Client: The target is a PPOX class F420-dependent enzyme from Bacteria, and the chain shown may be only one domain of it. Target sequence: MGTNQRNLVRMSAAEVEAYLAVHRAATMATLCPDGLIHQVAMYFAWFDGAVHMLSKAKAQKVANLRRDSRCSIHVESGERYEELAGVNLAGRAELFDDEEMLWRIGKKMNERQQGTAWHESRRAGVAAALRNRVGICVRPERIVSWDHSKLPQRSDPAG
The binder is a 94-residue minibinder. Starting design: GLTRKEIAEAAQELVDEPSLPEWEFFIMEGLVDFVEDLAKKDPKLKELAKMFKAILKAMAKNPDMSGKEAIEKYAEKNGMTIDEVLEAVKKLLS

In silico complex, binder last:
């Protein structure tokens, strides 16, 4: 009886949190009016149990999400089979333009991009980065994850 | 809104306090948008908008290019140092 590799490689909840906390780029999928899928690369910050993003207010993904909030967010890494890892989230996006929330996202994204804690010297740059943007928040309703480093070690490079 | 002083500070930040290129691209996009709005009321800022658009275009063509590198490239094309570009920004915004 073979072992189901999906169960062997699944991340725990804590591992998913850790994975999303150190990555900053994702692919986001949204629904077009004709039912076709729109995909785009997005930078994000993971905090408060959700993916947060900033987007130009007039972007196609924002128009799609205003009409139908369903979306998928895919984060992955690795090149070699034994190094492959990732998280896919399905959920519904909440859009907001509240200044307080936009600044919270902007500060978190700045910290994520810098690898350091917030510093007031960054304020003018973040204010520029927030210009004409809306915030996107996606709480996961379904999560699929994999971490191939959990697979049994092989003795040859062909694995 | 950004004040004129804050626009100049954000441009200086791209040189002095680098971040990842993708975040600096967001900053530069915002600076272009803001200066374009100001240029509607103050025509001398059309020249600043042209400068910032050229810098943004260089960053768009080269996703790994930092804001500092893009400003340096602009400076080189125009026979300027990076400090001279930043002073021109400050002067146009004054």
């Amino acid at each position: 009886m073979g072992t189901n590799q999906r169960n062997l490689v699944r991340m725990s909840a804590a591992e998913v949190e850790a994975y999303l906390a150190v990555h900053r780029a994702a692919t986001m999928a949204t629904l077009c009016p004709d039912g076709l899928i729109h995909q785009v690369a997005m930078y994000f910050a993971w905090f408060d149990g959700a993916v947060h993003m900033l987007s130009k207010a007039k972007a196609q993904k924002v128009a799609n999400l205003r009409r139908d909030s369903r979306c998928s967010i895919h984060v992955e890494s690795g090149e070699r089979y034994e190094e492959l890892a990732g998280v896919n989230l399905a959920g519904r996006a909440e859009l907001f333009d509240d200044e307080e929330m936009l600044w919270r996202i902007g500060k978190k994204m700045n910290e994520r991009q810098q690898g350091t804690a917030w510093h007031e010297s960054r304020r003018a740059g973040v204010a520029a980065a927030l210009r004409n943007r809306v915030g996107i928040c996606v709480r996961p309703e379904r999560i699929v994850s994999w971490d191939h480093s959990k697979l049994p070690q092989r003795s040859d490079p062909a694995g | 809104g950004l004040t004129r002083k804050e626009i100049a500070e954000a441009a200086q930040e791209l040189v002095d306090e680098p971040s990842l290129p993708e975040w600096e691209f967001f900053i530069m996009e915002g600076l272009v948008d803001f200066v374009e709005d100001l240029a509607k009321k103050d025509p001398k800022l059309k020249e600043l908008a042209k400068m910032f658009k050229a810098i943004l275009k260089a960053m768009a063509k080269n996703p790994d290019m930092s804001g500092k590198e893009a400003i340096e490239k602009y400076a080189e094309k125009n026979g300027m140092t990076i400090d001279e570009v930043l002073e021109a920004v400050k002067k146009l915004l004054s």
How does the starting design sit on the target?

Consultant: Its contacts all come from residues 2 to 37: the first helix, the loop after it, and the second helix. The target offers two kinds of surface. One is greasy, made of Leu54, Met109 and the run from Ala124 to Ala129. The other is basic: Arg24, Lys56, Arg122, Arg131 and Arg133. Binder Trp23 packs into the greasy part, while binder Glu13, Glu17, Glu22, Glu29, Asp33 and Asp37 form salt bridges with the basic residues. Poses and outcomes alike are computed, not measured: each effect comes from comparing how a structure prediction model scores the interfaces. Whether any candidate really binds is unknown.

Client: The first candidate carries Ala10 to Met and Glu13 to Gly, both in the first helix. How would you describe the impact on binding?

Consultant: Strongly negative, most likely, so the starting design remains the incumbent. Ala10 packs on target Ala124, and Met10 adds Gly125. Glu13 packs on target Arg122, forms a salt bridge with it and hydrogen-bonds to the backbone of Gly125; Gly13 has no steady contact. Glu17 also loses its salt bridge to Arg122. Losing negative charge beside an arginine probably hurts, though the two mutations can't be separated here.

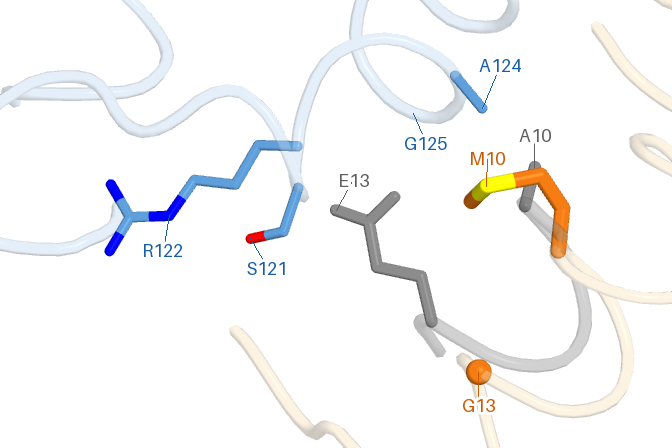
Ala10 to Met and Glu13 to Gly, with the old side chains in gray, the new ones in orange, and target Ser121, Arg122, Ala124 and Gly125 in blue. Dashes in these pictures mark polar contacts in a single prediction; the discussion ignores those that don't recur across predictions.

Client: Next, Glu17 to Asn in the loop and Glu29 to Lys in the second helix. Were the binder to carry both, how would it fare against the target relative to the incumbent?

Consultant: Likely worse, and the incumbent stays. Glu17 hydrogen-bonds to target Ser121 and both packs on and salt-bridges Arg122; Asn17 keeps only the packing. Glu29 packs on target Lys56 and salt-bridges Arg133, whereas Lys29 sets a positive charge near both. Repulsion between like charges is a plausible reason, but the loss at position 17 may contribute too.

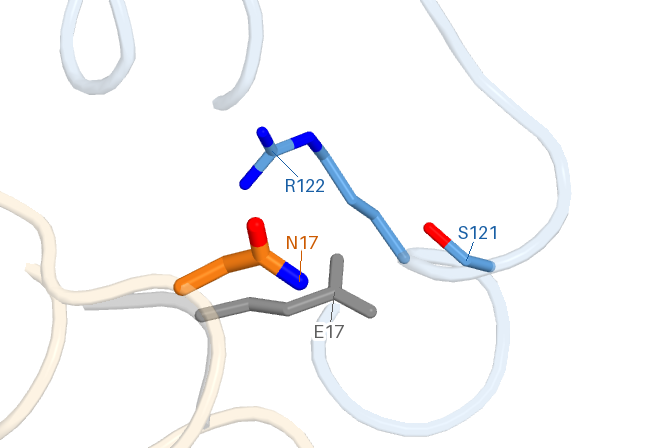
Glu17 to Asn, with target Ser121 and Arg122.

Client: Could you describe how the candidate with Leu2 to Phe and Trp23 to Val fares compared with the incumbent?

Consultant: It fares far worse in the prediction, and is dropped. Near the start of the chain, Phe2 keeps Leu2's packing on target Ala127 and Ala128 and adds Ala124. At the head of the second helix, Trp23 packs on target Leu54, Met109, Asn110, Gln113, Val126 and Ala129; Val23 keeps only Gln113. The likely reason is that valine is too small to cover that greasy surface, although Phe2 came along with it.

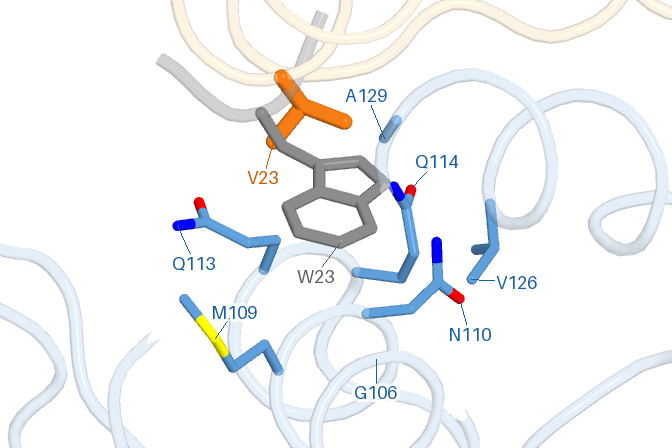
Trp23 to Val, with target Gly106, Met109, Asn110, Gln113, Gln114, Val126 and Ala129.

Client: True or false: Pro18 to Asp in the loop, together with Asp33 to Glu in the second helix, would cost the binder some of its binding to the target.

Consultant: True, by the prediction: binding is lost, and the incumbent is unchanged. Position 18 makes only slight contact with the target before and after. Asp33 salt-bridges target Lys56, packs on Arg131 and hydrogen-bonds to Asn132. Glu33 keeps the last two and pairs with Arg131 instead of Lys56. The longer acid may simply favor a different partner, leaving Lys56 without its salt bridge. Glu17 also loses its backbone hydrogen bond to Arg122, so the cause stays open.

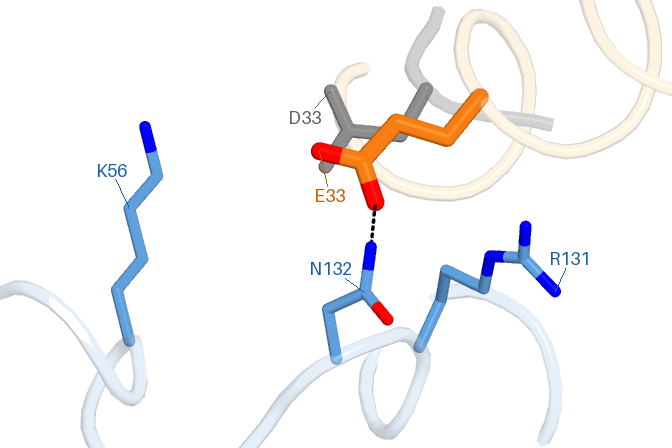
Asp33 to Glu, with target Lys56, Arg131 and Asn132.

Client: What happens to binding of the target when the binder carries Glu17 to Asn and Trp23 to Val?

Consultant: Binding probably deteriorates sharply, and the incumbent holds. Asn17 keeps its backbone hydrogen bond to target Arg122 and some packing there, but the salt bridge and the bond to Ser121 are gone. Val23 again touches only Gln113 of the six residues Trp23 covers. Both candidates with Val23 are predicted to be far worse, which suggests that a large aromatic matters here, though neither tests it alone.

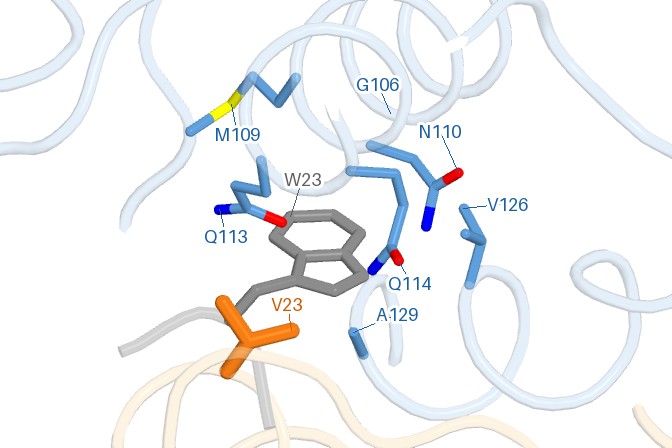
Trp23 to Val in the candidate that also carries Glu17 to Asn, with target Gly106, Met109, Asn110, Gln113, Gln114, Val126 and Ala129.

Client: Up, down, or flat: binding after Glu13 to Asp and Leu31 to Phe?

Consultant: Down, by the prediction, and the incumbent stays. Glu13's packing and salt bridge with target Arg122, and its bond to the Gly125 backbone, all vanish; Asp13 makes only slight contact with Ser121. Asp has the same charge but is shorter, so it probably falls short of Arg122. In the second helix, Phe31 packs on target Ala128 just as Leu31 does. Trp23 also loses Val126.

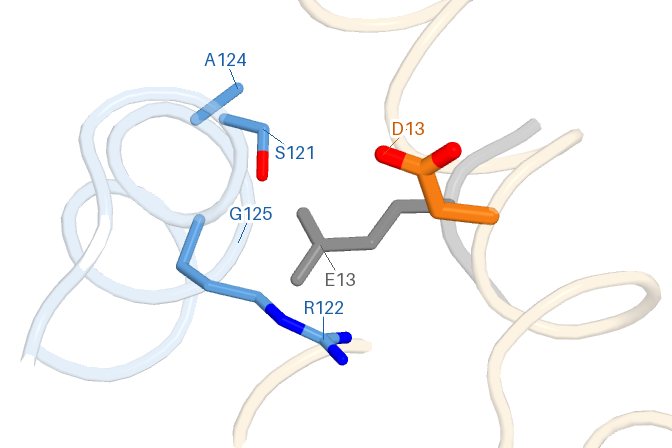
Glu13 to Asp, with target Ser121, Arg122, Ala124 and Gly125.

Client: How would you describe the impact of Ser19 to Asn in the loop plus Glu29 to Asn in the second helix?

Consultant: Negative, most likely; the candidate is not carried forward. Asn19 keeps Ser19's hydrogen bond to target Gln114, so little changes there. Glu29's salt bridge with Arg133 is lost, and Asn29 offers a hydrogen bond to Lys56 instead. A neutral side chain is probably a weaker match for two basic neighbors. Trp23 also loses its packing on Leu54.

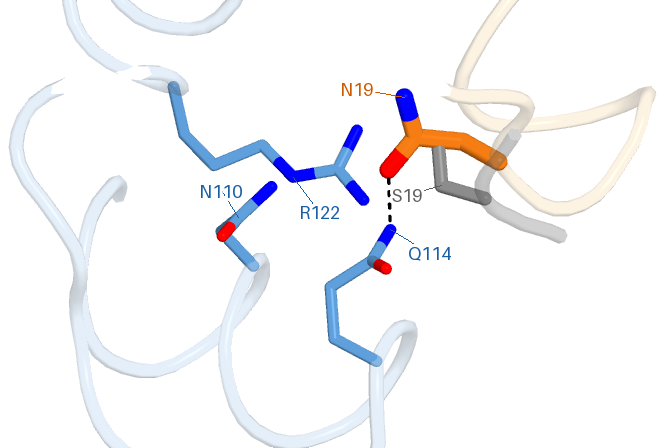
Ser19 to Asn, with target Asn110, Gln114 and Arg122.

Client: Were the binder to carry Glu9 to Lys in the first helix and Leu31 to Phe in the second, how would it fare relative to the incumbent?

Consultant: Likely worse, so the incumbent stands. Glu9 only grazes target Ala124, and Lys9 has no steady contact. Phe31 packs on target Ala128, as Leu31 does. Glu13 loses its bond to the Gly125 backbone. Lys9 does add positive charge to a binder facing a basic surface, which may count against it, but the contacts don't settle the matter.

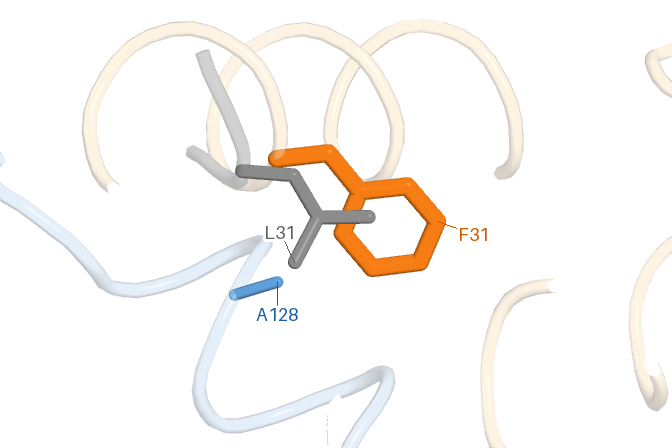
Leu31 to Phe, with target Ala128.

Client: Now Leu31 to Tyr and Asp33 to Glu, both in the second helix. How does that candidate fare against the incumbent?

Consultant: It fares worse, as predicted, and is set aside. Tyr31 keeps the packing on target Ala128 and adds a hydrogen bond to the Gly125 backbone. Glu33 keeps its bond to Asn132 but trades the Lys56 salt bridge for one with Arg133, and no longer packs on Arg131. Elsewhere Ala10, Glu13 and Trp23 each lose packing. Those scattered losses may outweigh the new bonds.

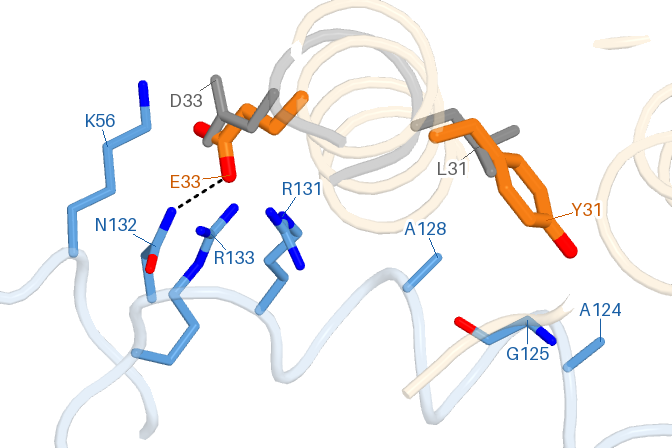
Leu31 to Tyr and Asp33 to Glu, with target Lys56, Ala124, Gly125, Ala128, Arg131, Asn132 and Arg133.

Client: True or false: Leu2 to Glu and Asp33 to Tyr would cost the binder some of its binding.

Consultant: True, most likely: binding is lost, and the incumbent remains. Leu2 packs on target Ala127 and Ala128, while Glu2 has no steady contact; a charged group is a poor match for alanines. Tyr33 packs on Arg131 and Asn132 but can't replace Asp33's salt bridge with Lys56. Either loss could explain the result.

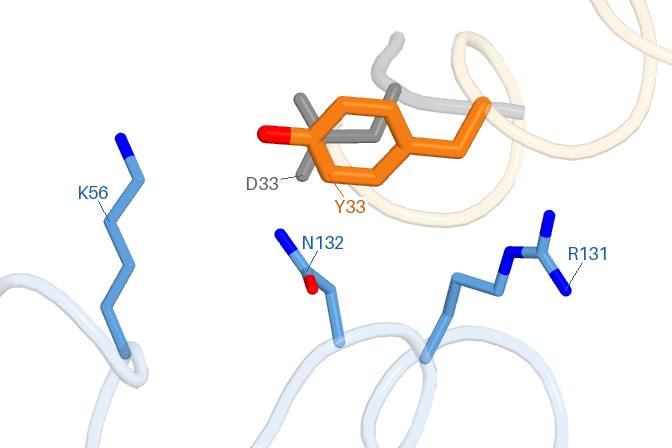
Asp33 to Tyr, with target Lys56, Arg131 and Asn132.

Client: What happens to binding when the binder carries Phe26 to Arg and Glu29 to Asp in the second helix?

Consultant: Binding probably stays about level, which isn't enough to replace the incumbent. Phe26 packs on target Ala129 and Arg133; Arg26 gives that up for a hydrogen bond to the Leu54 backbone. Asp29 keeps the salt bridge with Arg133 and gains one with Lys56. Keeping the acid at 29 may offset what is lost at 26.

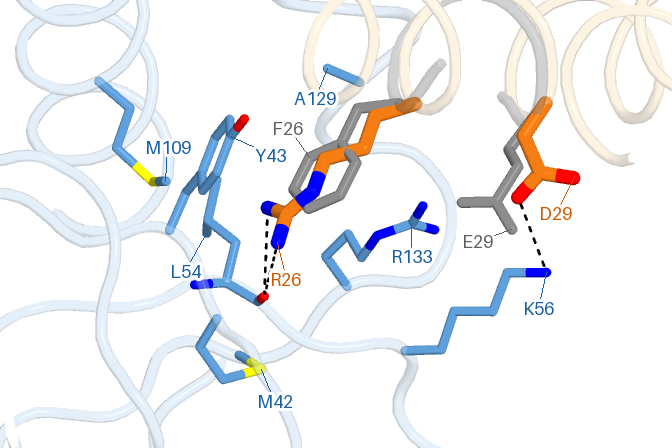
Phe26 to Arg and Glu29 to Asp, with target Met42, Tyr43, Leu54, Lys56, Met109, Ala129 and Arg133.

Client: Up, down, or flat: binding after Glu22 to Gly and Phe26 to Met, again in the second helix?

Consultant: Up, by the prediction, and this candidate becomes the incumbent. Glu22 salt-bridges target Arg24 and packs on Tyr43; Gly22 only grazes Tyr43. Met26 keeps Phe26's packing on Arg133 and exchanges Ala129 for Leu54. Met is still greasy, so it plausibly suits Leu54. The contacts don't show why giving up the Arg24 salt bridge is tolerated, or which mutation helps.

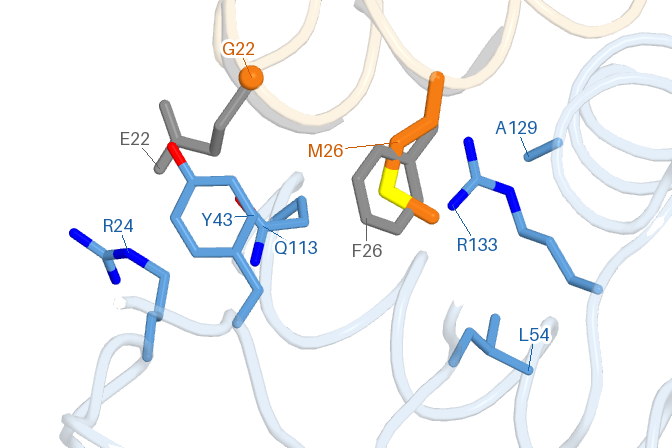
Glu22 to Gly and Phe26 to Met, with target Arg24, Tyr43, Leu54, Gln113, Ala129 and Arg133.

Client: On that new incumbent, how would you describe the impact of Ala10 to Phe and Phe34 to Glu?

Consultant: Negligible, most likely, so the incumbent is kept. In the first helix, Phe10 extends Ala10's contact with target Ala124 to Arg122 and Gly125. In the second, Glu34 still packs on Arg131, as Phe34 does, and adds a salt bridge. Against that, Leu2 loses Ala127 and Ala128, and Glu17 no longer packs on Arg122. Gains and losses may roughly cancel.

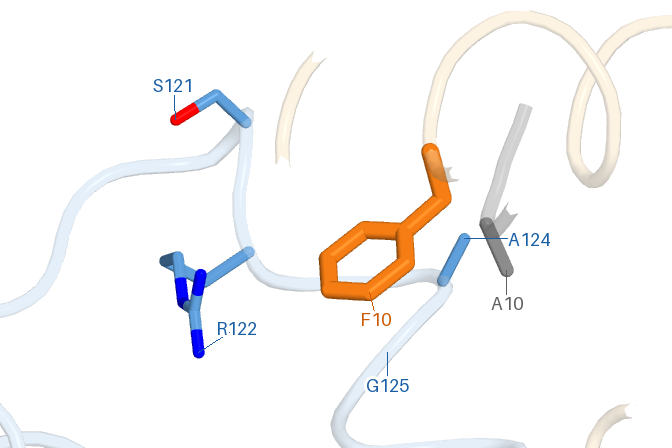
Ala10 to Phe, with target Ser121, Arg122, Ala124 and Gly125.

Client: Were the binder to carry Ile27 to His and Gly30 to Trp, one helical turn apart in the second helix, how would it fare?

Consultant: Likely far worse than the incumbent, which stays. Ile27 packs on target Gly125, and Gly30 lies close to Ala128 and Arg131 with only slight contact. For this candidate the model can't settle on a trustworthy placement, so no new contacts can be read. A bulky Trp where glycine sits near the target probably doesn't fit, but His27 may share the blame.

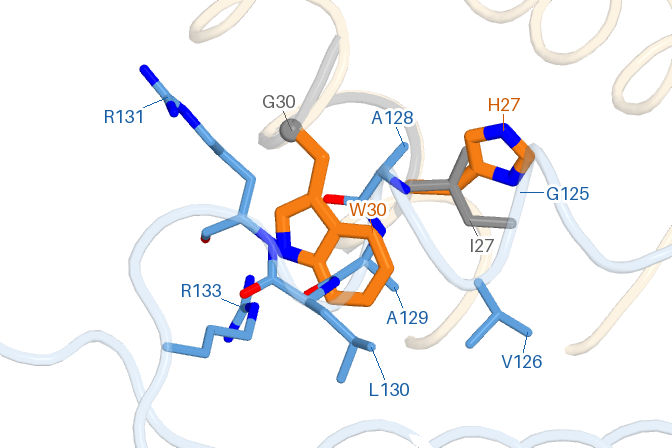
Ile27 to His and Gly30 to Trp, laid onto the earlier design's pose, with target Gly125, Val126, Ala128, Ala129, Leu130, Arg131 and Arg133.

Client: And the candidate with Leu2 to Asn and Ala10 to Ile:, how does it fare compared with the incumbent?

Consultant: It fares worse, by the prediction, and goes no further. Asn2 loses Leu2's packing on target Ala127 and Ala128, probably because a polar side chain gains little from alanines. Ile10 keeps Ala124 and adds Gly125. Leu31 also loses its packing on Ala128, so the greasy contact thins out overall.

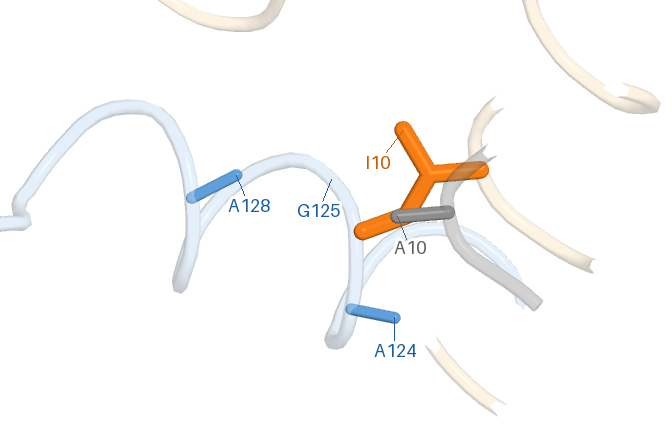
Ala10 to Ile, with target Ala124, Gly125 and Ala128.

Client: True or false: Leu31 to Phe and Phe34 to Leu, both in the second helix, would cost the binder some of its binding.

Consultant: True, as modelled: binding is lost, and the incumbent stays. Yet both new residues keep their packing: Phe31 on target Ala128, and Leu34 on Arg131 with Ala128 added. Glu17 loses its packing and salt bridge with Arg122, while Trp23 gains a hydrogen bond to Asn110. The contacts don't clearly explain the drop.

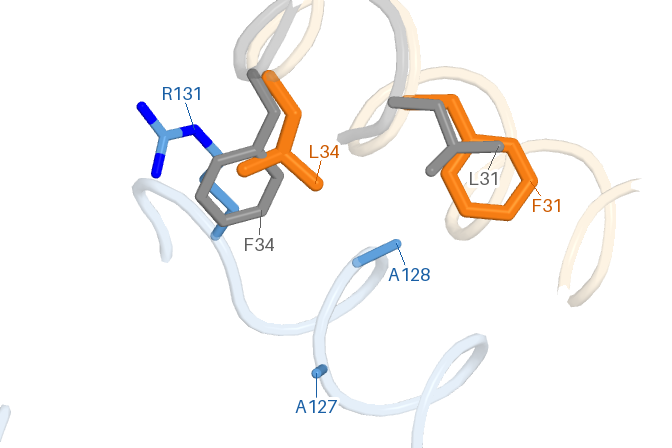
Leu31 to Phe and Phe34 to Leu, with target Ala127, Ala128 and Arg131.

Client: What happens to binding when the binder carries Glu13 to Val in the first helix and Leu20 to Ser in the loop?

Consultant: Binding probably improves, and this candidate becomes the incumbent. In the previous incumbent, Glu13 packs on target Arg122 and bonds to the Gly125 backbone, but no longer salt-bridges Arg122. Val13 keeps the packing. Leu20 packs on Arg24 and Gln113; Ser20 packs on Tyr43 and hydrogen-bonds to Gln113 through both side chain and backbone. A small polar residue plausibly suits polar Gln113 better, though the gain can't be assigned to either mutation.

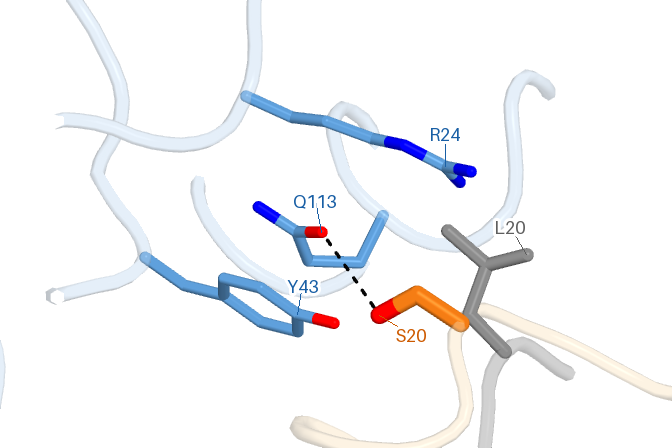
Leu20 to Ser, with target Arg24, Tyr43 and Gln113.

Client: Which design is the overall best, and how does it compare with the start?

Consultant: It is this last incumbent, carrying Glu13 to Val, Leu20 to Ser, Glu22 to Gly and Phe26 to Met. It is predicted to be far better than the starting design, with a confidently modelled interface. Final sequence: GLTRKEIAEAAQVLVDEPSSPGWEFMIMEGLVDFVEDLAKKDPKLKELAKMFKAILKAMAKNPDMSGKEAIEKYAEKNGMTIDEVLEAVKKLLS

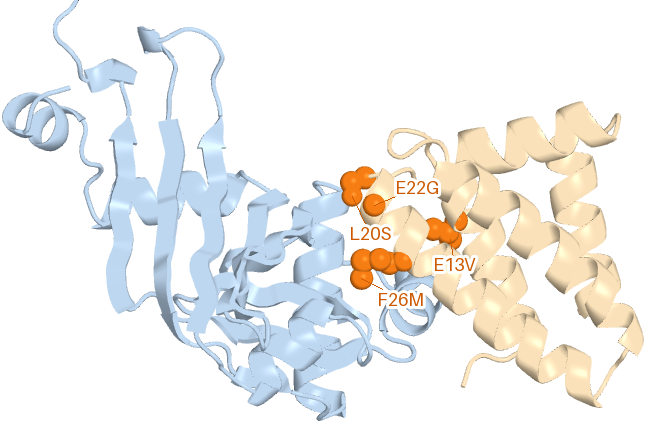
The whole final complex, with the target in pale blue, the binder in pale orange, and the side chains that differ from the start as orange spheres.

Client: What, then, does this target want from a binder?

Consultant: The predictions favor a greasy core ringed by well-placed acids. Trp23 is the centerpiece: it covers Leu54, Met109 and their neighbors, and both candidates with Val there fall far behind. Position 2 favors Leu against the alanines, since the candidates with Glu or Asn lose that contact and do worse. Leu is also the safer choice at 31, where every candidate with Phe or Tyr drops, always with a second mutation present.

Toward the basic residues, keep an acid at 29: Lys and Asn accompany losses, while Asp comes out level. Keep Asp at 33, because Glu and Tyr both give up the Lys56 salt bridge in candidates that fare worse. Glu17 is worth keeping too, for its bond to Ser121.

Not every acid is needed. Val13 and Gly22 both appear in improved candidates, alongside Ser20, which bonds to Gln113, and Met26, which packs on Leu54. Since those mutations came in pairs, their separate worth is unknown. Avoid shrinking Trp23, putting positive charge near Lys56 and Arg133, placing polar or charged groups against the alanines, and, more tentatively, adding bulk at Gly30.